User: The target is adenosine kinase from Mesotoga, possibly just one domain of it: MILEVDAETVVSYLSGTKLAHINIVSWTRHLLRPLKKAGLTLSVDIQDVIDPDDFYREDYVREADVLFFSSTNFSDPSFLIEKYLEIRSDRIVICGLGNKGCVVGNEKGIEHFDPIELAEPVVDTNGAGDSFAAGFLSSYILEGYSIREAVLRGQIAARYCCTKKGVSSELITKDHLDLLFEEKSEASGQLP

The starting design is a 63-residue minibinder: MKIIERENLRFVLRERSKDDYILAIYSKDDKNYKPDAFGPLDVFIPVEELESVAANLGVSLDD

The predicted pose of the binder on its target:
Amino acid sequence: MILEVDAETVVSYLSGTKLAHINIVSWTRHLLRPLKKAGLTLSVDIQDVIDPDDFYREDYVREADVLFFSSTNFSDPSFLIEKYLEIRSDRIVICGLGNKGCVVGNEKGIEHFDPIELAEPVVDTNGAGDSFAAGFLSSYILEGYSIREAVLRGQIAARYCCTKKGVSSELITKDHLDLLFEEKSEASGQLP
Amino acid sequence: MKIIERENLRFVLRERSKDDYILAIYSKDDKNYKPDAFGPLDVFIPVEELESVAANLGVSLDD
Repeated sequence: MILEVDAETVVSYLSGTKLAHINIVSWTRHLLRPLKKAGLTLSVDIQDVIDPDDFYREDYVREADVLFFSSTNFSDPSFLIEKYLEIRSDRIVICGLGNKGCVVGNEKGIEHFDPIELAEPVVDTNGAGDSFAAGFLSSYILEGYSIREAVLRGQIAARYCCTKKGVSSELITKDHLDLLFEEKSEASGQLP
Repeated sequence: MKIIERENLRFVLRERSKDDYILAIYSKDDKNYKPDAFGPLDVFIPVEELESVAANLGVSLDD
């Protein structure tokens, strides 16, 4: 399985880009260091964490600048977030809790975020995690929003995705995201 | 949305908004390919980076 995907070739296609989101699949681990050497910020989703000392995830955990995970076995994942920050403190670690919101940690501390609601009902939760990551990463890394603002924007994107059937249907547009973000910020007293 | 195949890779360039694109990258052996979802590797492309990425992949941005 080694080198079915040539890292140097992939990096050449991505010359000039700044931000990648990576899911754990065997061939992607070979790109972690080459992409960082090329200057990209790496976001990694290591999926559901059952064993905190899992060797398979070690390189993904080590290299991630933004680390996403879920924790169906732990109602409060703060200890896992603390573990991941001990490995590398200069990053953001985010645990999704499904309909219970999310927990975000960085070197300044750990913060819990309640879920958000939209007027439309939940139809299908498929793709919500990817939609959250896209909304958060674009807002925080590319557009300069604060962490709290980027979390809200990711939550809006994910919740919007849940109002649609299937991942392939409709991604929220930036204009629609901005509108909902302003509405939620005004309602809560939190402004962008 | 453009689908580009190079070597054993499939690149799916899709618009997230008029200012933002996602380049999703799959191995040809990935069985869970979906054109408008995240794949194993997804690269965020602000519109100002789009021409350079298209040039690297050898594709036209015009329809």

Where does it sit?

Reply: Binder strand 4 pairs with the target strand running from Leu19 to Asn23. On one side, the binder meets target Val5, Tyr13, Leu14 and Trp27; on the other, it reaches Asp130, Ala134, Leu137 and Leu142. All structures and binding effects here are computed judgments of a predicted interface, not measurements.

User: What happens with R16Y and D42N?

Reply: Predicted binding stays about level. In binder strand 2, Tyr16 gives up arginine's hydrogen bond to target Ser138 and salt bridge to Glu143, resting on Leu171 instead. In strand 4, Asn42 keeps the backbone pairing with target His21 and adds a hydrogen bond and packing there. The starting design remains the running best.

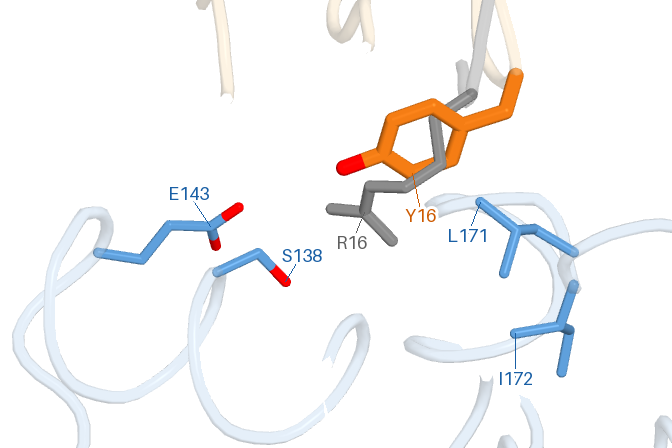
R16Y near target Ser138, Glu143 and Leu171, with the old side chain gray, the new one orange and target residues blue. Here and below, any dashes link polar atoms that lie close in one sampled model; the description keeps to bonds found in a majority of the models.

User: And D29N with D42E?

Reply: No real change in binding is predicted. Binder loop residue Asn29 only grazes target Glu4, while Glu42 preserves the pairing with target His21. That pairing uses backbone atoms, which may explain why a longer side chain is tolerated.

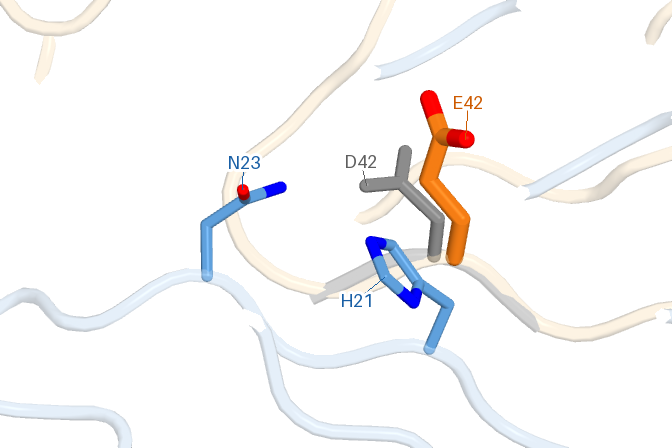
D42E beside target His21 and Asn23.

User: How does the candidate with F44Q and E49P fare?

Reply: It is predicted to diminish binding sharply. Phe44, in binder strand 4, pairs with target Leu19 and lies against Ala134, Leu137, Ser138 and Leu142. Polar Gln44 leaves this largely hydrophobic patch for target His21 and Asp130, and the binder shifts. Pro49 also removes the binder helix's salt bridge to target Lys18. Either replacement could be responsible.

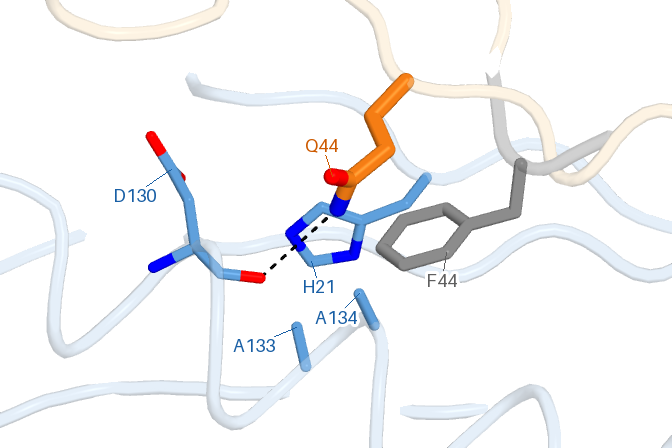
F44Q near target His21, Asp130 and Ala134, with the old binder overlaid on the new pose.

User: What about D29E and K34H?

Reply: Binding is expected to hold steady. Both are binder loop positions with no consistent target contact beforehand. Glu29 still has none, and His34 reaches target Val167 without evident benefit.

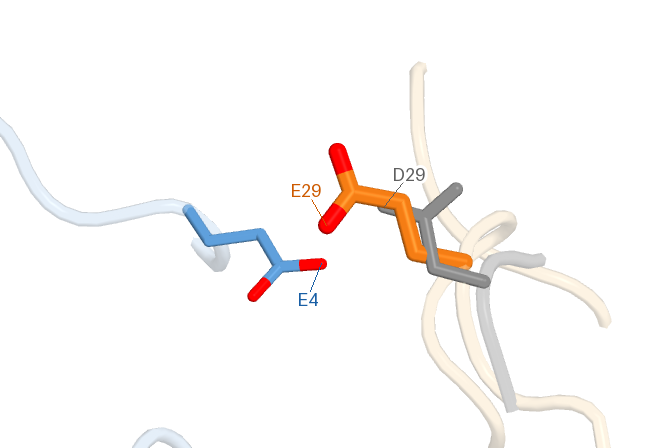
D29E near target Glu4.

User: What do Y26F and F38K do?

Reply: They leave predicted binding essentially unchanged. Binder residue 26, in strand 3, just brushes target Trp27 with either ring. In the binder loop, Lys38 exchanges phenylalanine's packing on target His21 and Ala134 for a salt bridge to Asp130 and a hydrogen bond to Asn23, plausibly an even trade.

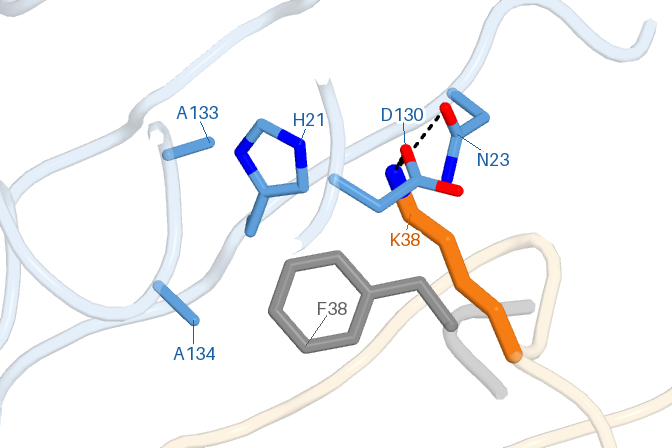
F38K among target His21, Asn23, Asp130 and Ala134.

User: And D20E together with N56Q?

Reply: This pair is predicted to boost binding, and becomes the running best. Each side chain grows by a methylene. Glu20, in binder strand 3, now hydrogen-bonds to target Ser138, though it remains near the like-charged Glu143. Gln56, in the binder helix, packs against target Tyr13 and Ser15 and bonds to the backbone of Leu14 and Ser15, whereas asparagine bonded to Tyr13 and Ser15. Extra reach may help, but the two effects cannot be separated.

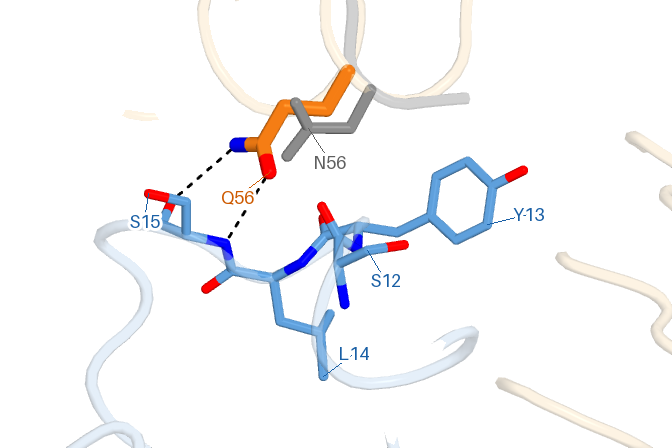
N56Q beside target Tyr13, Leu14 and Ser15.

User: What follows from I25Y and D30L?

Reply: A large drop in predicted binding. Ile25, in binder strand 3, rests on target Leu14. Tyrosine extends to Val10 as well, but binder Leu9 and Leu41 lose packing, which suggests crowding. In the binder loop, Leu30 also forfeits aspartate's hydrogen bond to target Trp27.

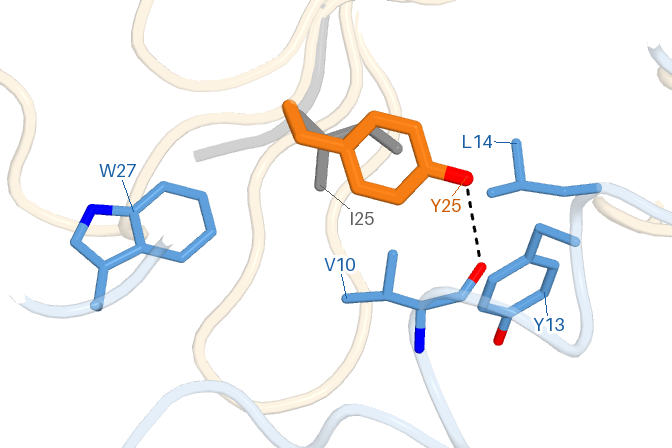
I25Y among target Val10, Tyr13, Leu14 and Trp27.

User: What if R16Y is paired with D42M?

Reply: Predicted binding matches the running best. Binder Arg16, which by now lies against target Ala134, gives way to a tyrosine touching Leu171 and Lys174. Binder Met42 packs on target His21 and retains the backbone pairing, again suggesting latitude in that side chain.

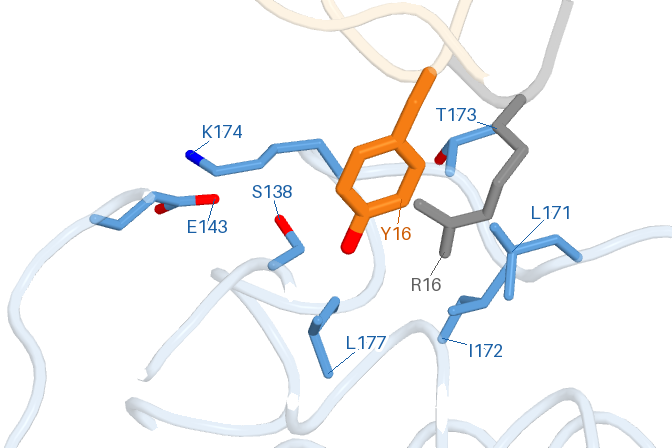
R16Y near target Leu171 and Lys174.

User: How about Y33F and F38T?

Reply: The modelled effect on binding is negligible. Binder loop residue 33 makes no lasting target contact either way. Binder Thr38 still touches target Asp130 but loses the backbone hydrogen bond to it, along with packing on His21 and Ala134. The ring at 38 therefore seems dispensable.

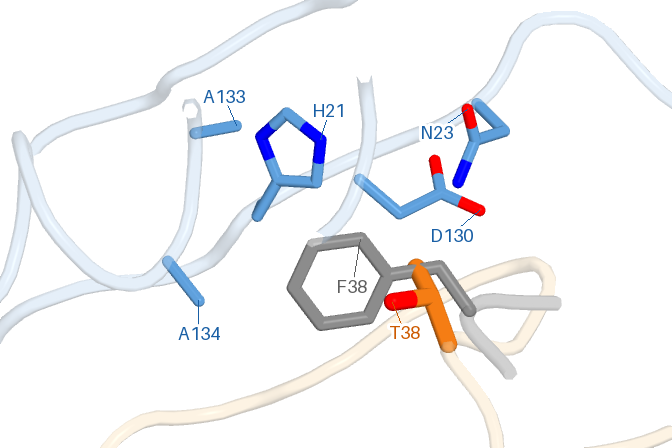
F38T near target His21, Asp130 and Ala134.

User: And F11R with I25F?

Reply: Together they are predicted to diminish binding greatly. Arg11, in binder strand 2, stays against target Tyr13 and adds a hydrogen bond, but brings charge to a hydrophobic area. Binder Phe25 moves off target Leu14 toward Val10 and Tyr13, while binder Leu9 and Leu41 again lose packing. Both rings tried at 25 accompany steep losses, hinting at limited room, though neither comes alone.

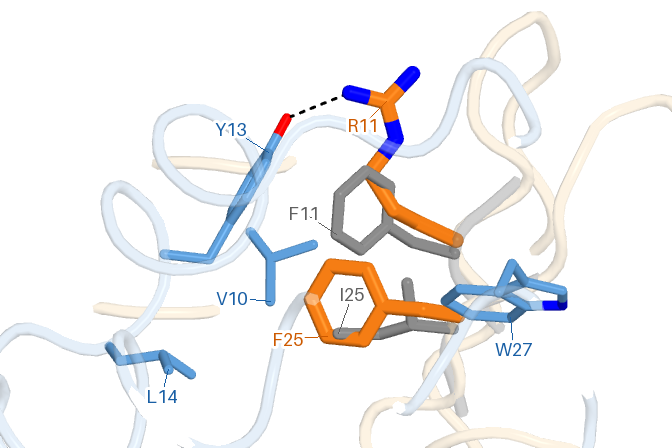
I25F and F11R near target Val10, Tyr13 and Leu14.

User: What comes of R16P and L41F?

Reply: Predicted binding falls steeply. Leu41, in binder strand 4, touches target Ile22 and Trp27; phenylalanine also reaches Val10, Leu14, Ala20, Leu31 and Leu35. That wider contact does not explain the loss, unless the ring fits too tightly. Binder Pro16 moves from target Ala134 to Leu171 and, lacking a backbone NH, may disrupt its own strand.

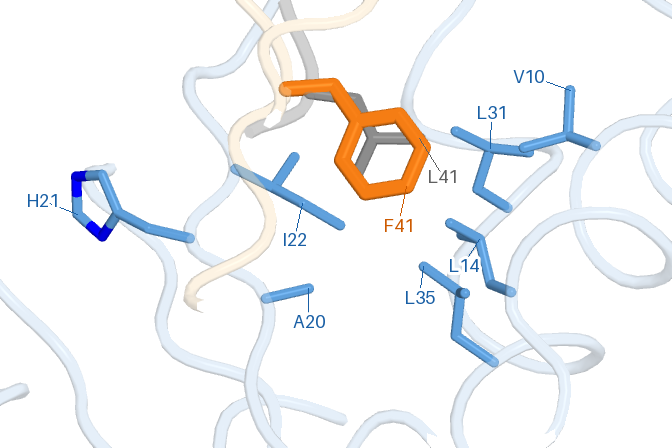
L41F among target Val10, Leu14, Ile22, Leu31 and Leu35.

User: What about D36Y and L57F?

Reply: Neither a gain nor a loss in binding is predicted. Binder Tyr36 lies along target Ser169, Glu170 and Leu171, a loop that aspartate only skimmed. Phe57, in the binder helix, meets target Tyr13 as leucine did. Both sites appear to have room for a ring.

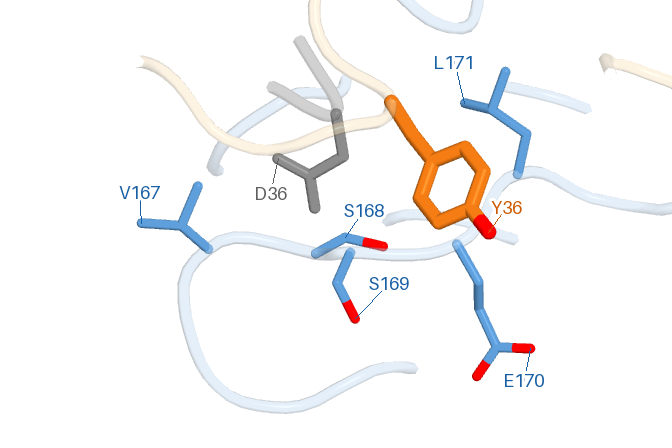
D36Y beside the target loop from Val167 to Leu171.

User: And L9K plus V43Y?

Reply: This candidate is predicted to diminish binding substantially. In binder strand 2, charged Lys9 abandons leucine's hydrophobic partners, target Val5 and Val10, for Trp27. In strand 4, Val43 sits on target Leu14 and Thr17, whereas tyrosine pushes toward Ala20, Leu35 and Leu40 and bonds to the Val10 backbone. Binder Ile25 and Leu41 lose packing, so both charge and bulk are suspects.

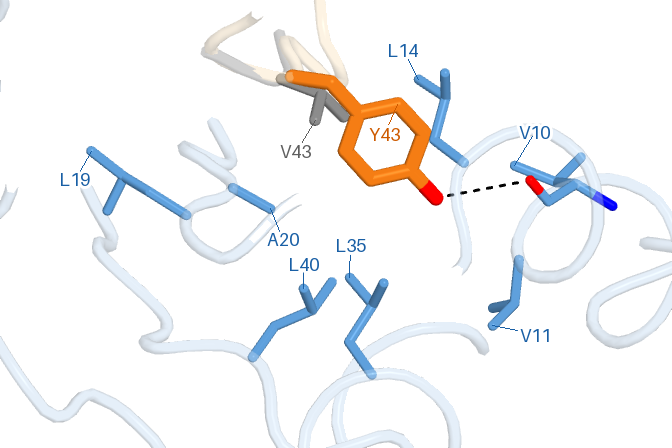
V43Y among target Val10, Leu14, Ala20, Leu35 and Leu40.

User: How do D19A and L41V compare?

Reply: They come out about even with the running best in predicted binding. Binder loop residue Ala19 nearly loses touch with target Lys174. Binder Val41 keeps target Trp27 and swaps Ile22 for Thr28, so a smaller aliphatic group seems acceptable here.

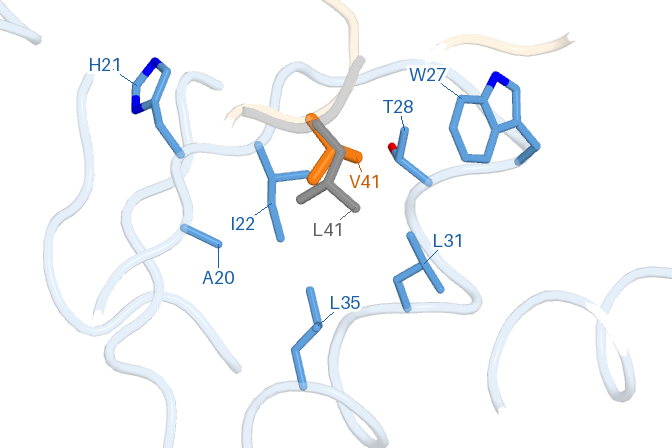
L41V near target Ile22, Trp27 and Thr28.

User: What do A37E and P46I bring?

Reply: They are predicted to diminish binding markedly. In binder strand 4, Ile46 extends proline's contact with target Leu142 to Leu137 and Ser138, but the binder shifts and its Glu20 loses the bond to Ser138. Binder loop residue Glu37 finds no stable partner where alanine grazed target Asp130. Charge repulsion or the loss of proline's rigidity might contribute.

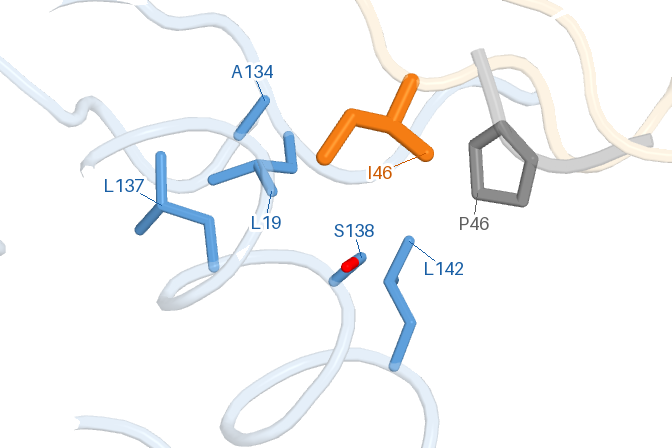
P46I near target Leu137, Ser138 and Leu142, with the old binder overlaid on the new pose.

User: And Y26W with D42N?

Reply: These replacements are predicted to boost binding and are carried into the running best. Binder Asn42 adds packing and a hydrogen bond at target His21, while binder Trp26, like tyrosine, hardly reaches target Trp27. Binder Asp29 also gains a bond to the target's Leu3 backbone. D42N made the same contacts alongside R16Y without a predicted gain, so it cannot take sole credit.

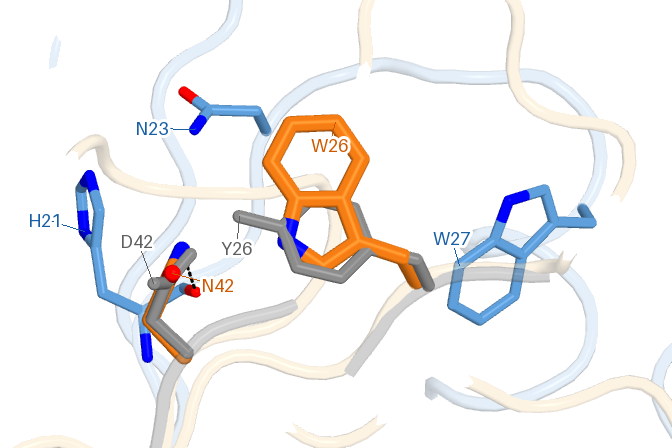
D42N and Y26W near target His21, Asn23 and Trp27.

User: What happens with S27K and Q56N?

Reply: Predicted binding scarcely moves. In binder strand 3, Lys27 keeps serine's contact with target Trp27, adding Val5 and a salt bridge to Glu4, while binder Asp29 and Asp30 lose hydrogen bonds. Binder Asn56 returns to bonding with the backbone of target Tyr13 and Ser15, so glutamine does not look essential.

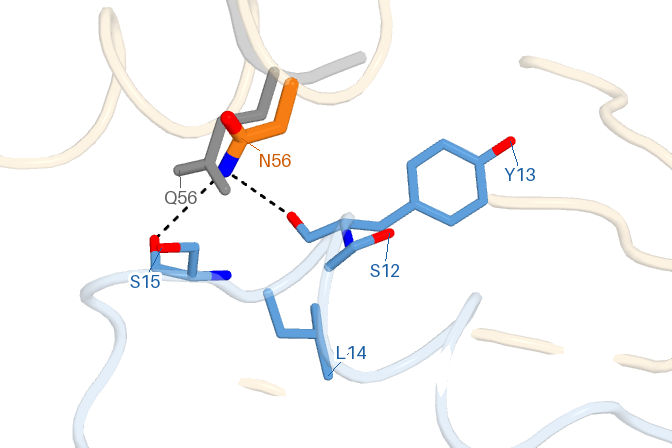
Q56N beside target Tyr13, Leu14 and Ser15.

User: And L9F with F11L?

Reply: Binding is predicted to stay much the same. Binder Phe9 keeps target Val5 and Val10 and adds Thr9 and Tyr13, while binder Leu11 still rests on Tyr13. The swap keeps both positions hydrophobic, which may be why it is tolerated.

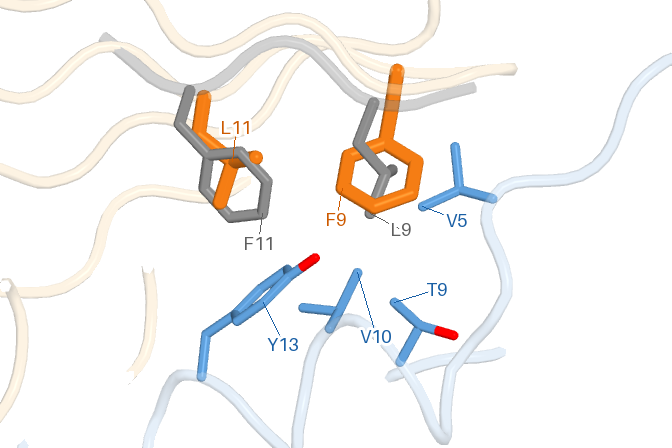
L9F and F11L near target Val5, Thr9, Val10 and Tyr13.

User: Which design comes out best overall?

Reply: The one carrying D20E, Y26W, D42N and N56Q, which has a confidently modelled interface and is predicted to bind better than the start: MKIIERENLRFVLRERSKDEYILAIWSKDDKNYKPDAFGPLNVFIPVEELESVAAQLGVSLDD

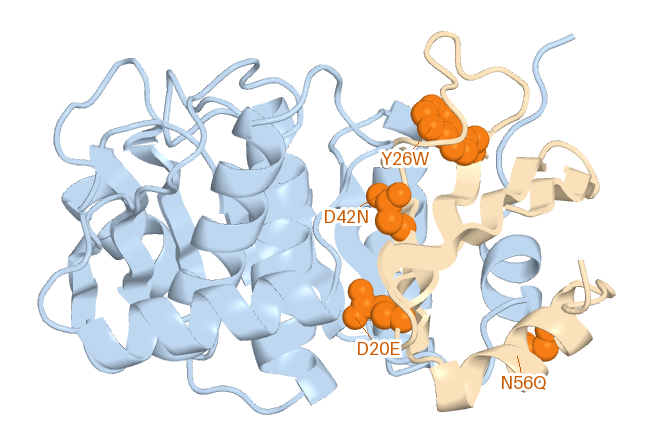
The whole final complex, with the target pale blue, the binder pale orange and side chains that differ from the start as orange spheres.

User: So what does this target want from a binder?

Reply: The predictions favor an intact strand pairing, with binder Pro40, Asn42 and Phe44 bonded to the backbone of target Asn23, His21 and Leu19. They favor Phe44 on the patch around target Leu137 and Leu142, with Pro46 beside it, and modest aliphatic side chains at binder 25, 41 and 43, facing target Leu14, Ile22 and Thr17. Binder 9, 11 and 57 suit leucine or phenylalanine against target Val5, Val10 and Tyr13.

Among polar contacts, the favored design has binder Glu20 bonding to target Ser138, Glu49 pairing with Lys18, and an amide at 56 meeting the backbone around Ser15. Binder Trp26 belongs to it too, though its role is unclear. Binder positions 29, 36 and 38 and the side chain at 42 look permissive.

The predictions disfavor candidates with rings at binder 25, 41 or 43, positive charge at 9 or 11, glutamine at 44, proline at 16 or 49, or the A37E and P46I pair. Because replacements come in pairs, each individual warning is an inference. More contacts alone do not promise better predicted binding.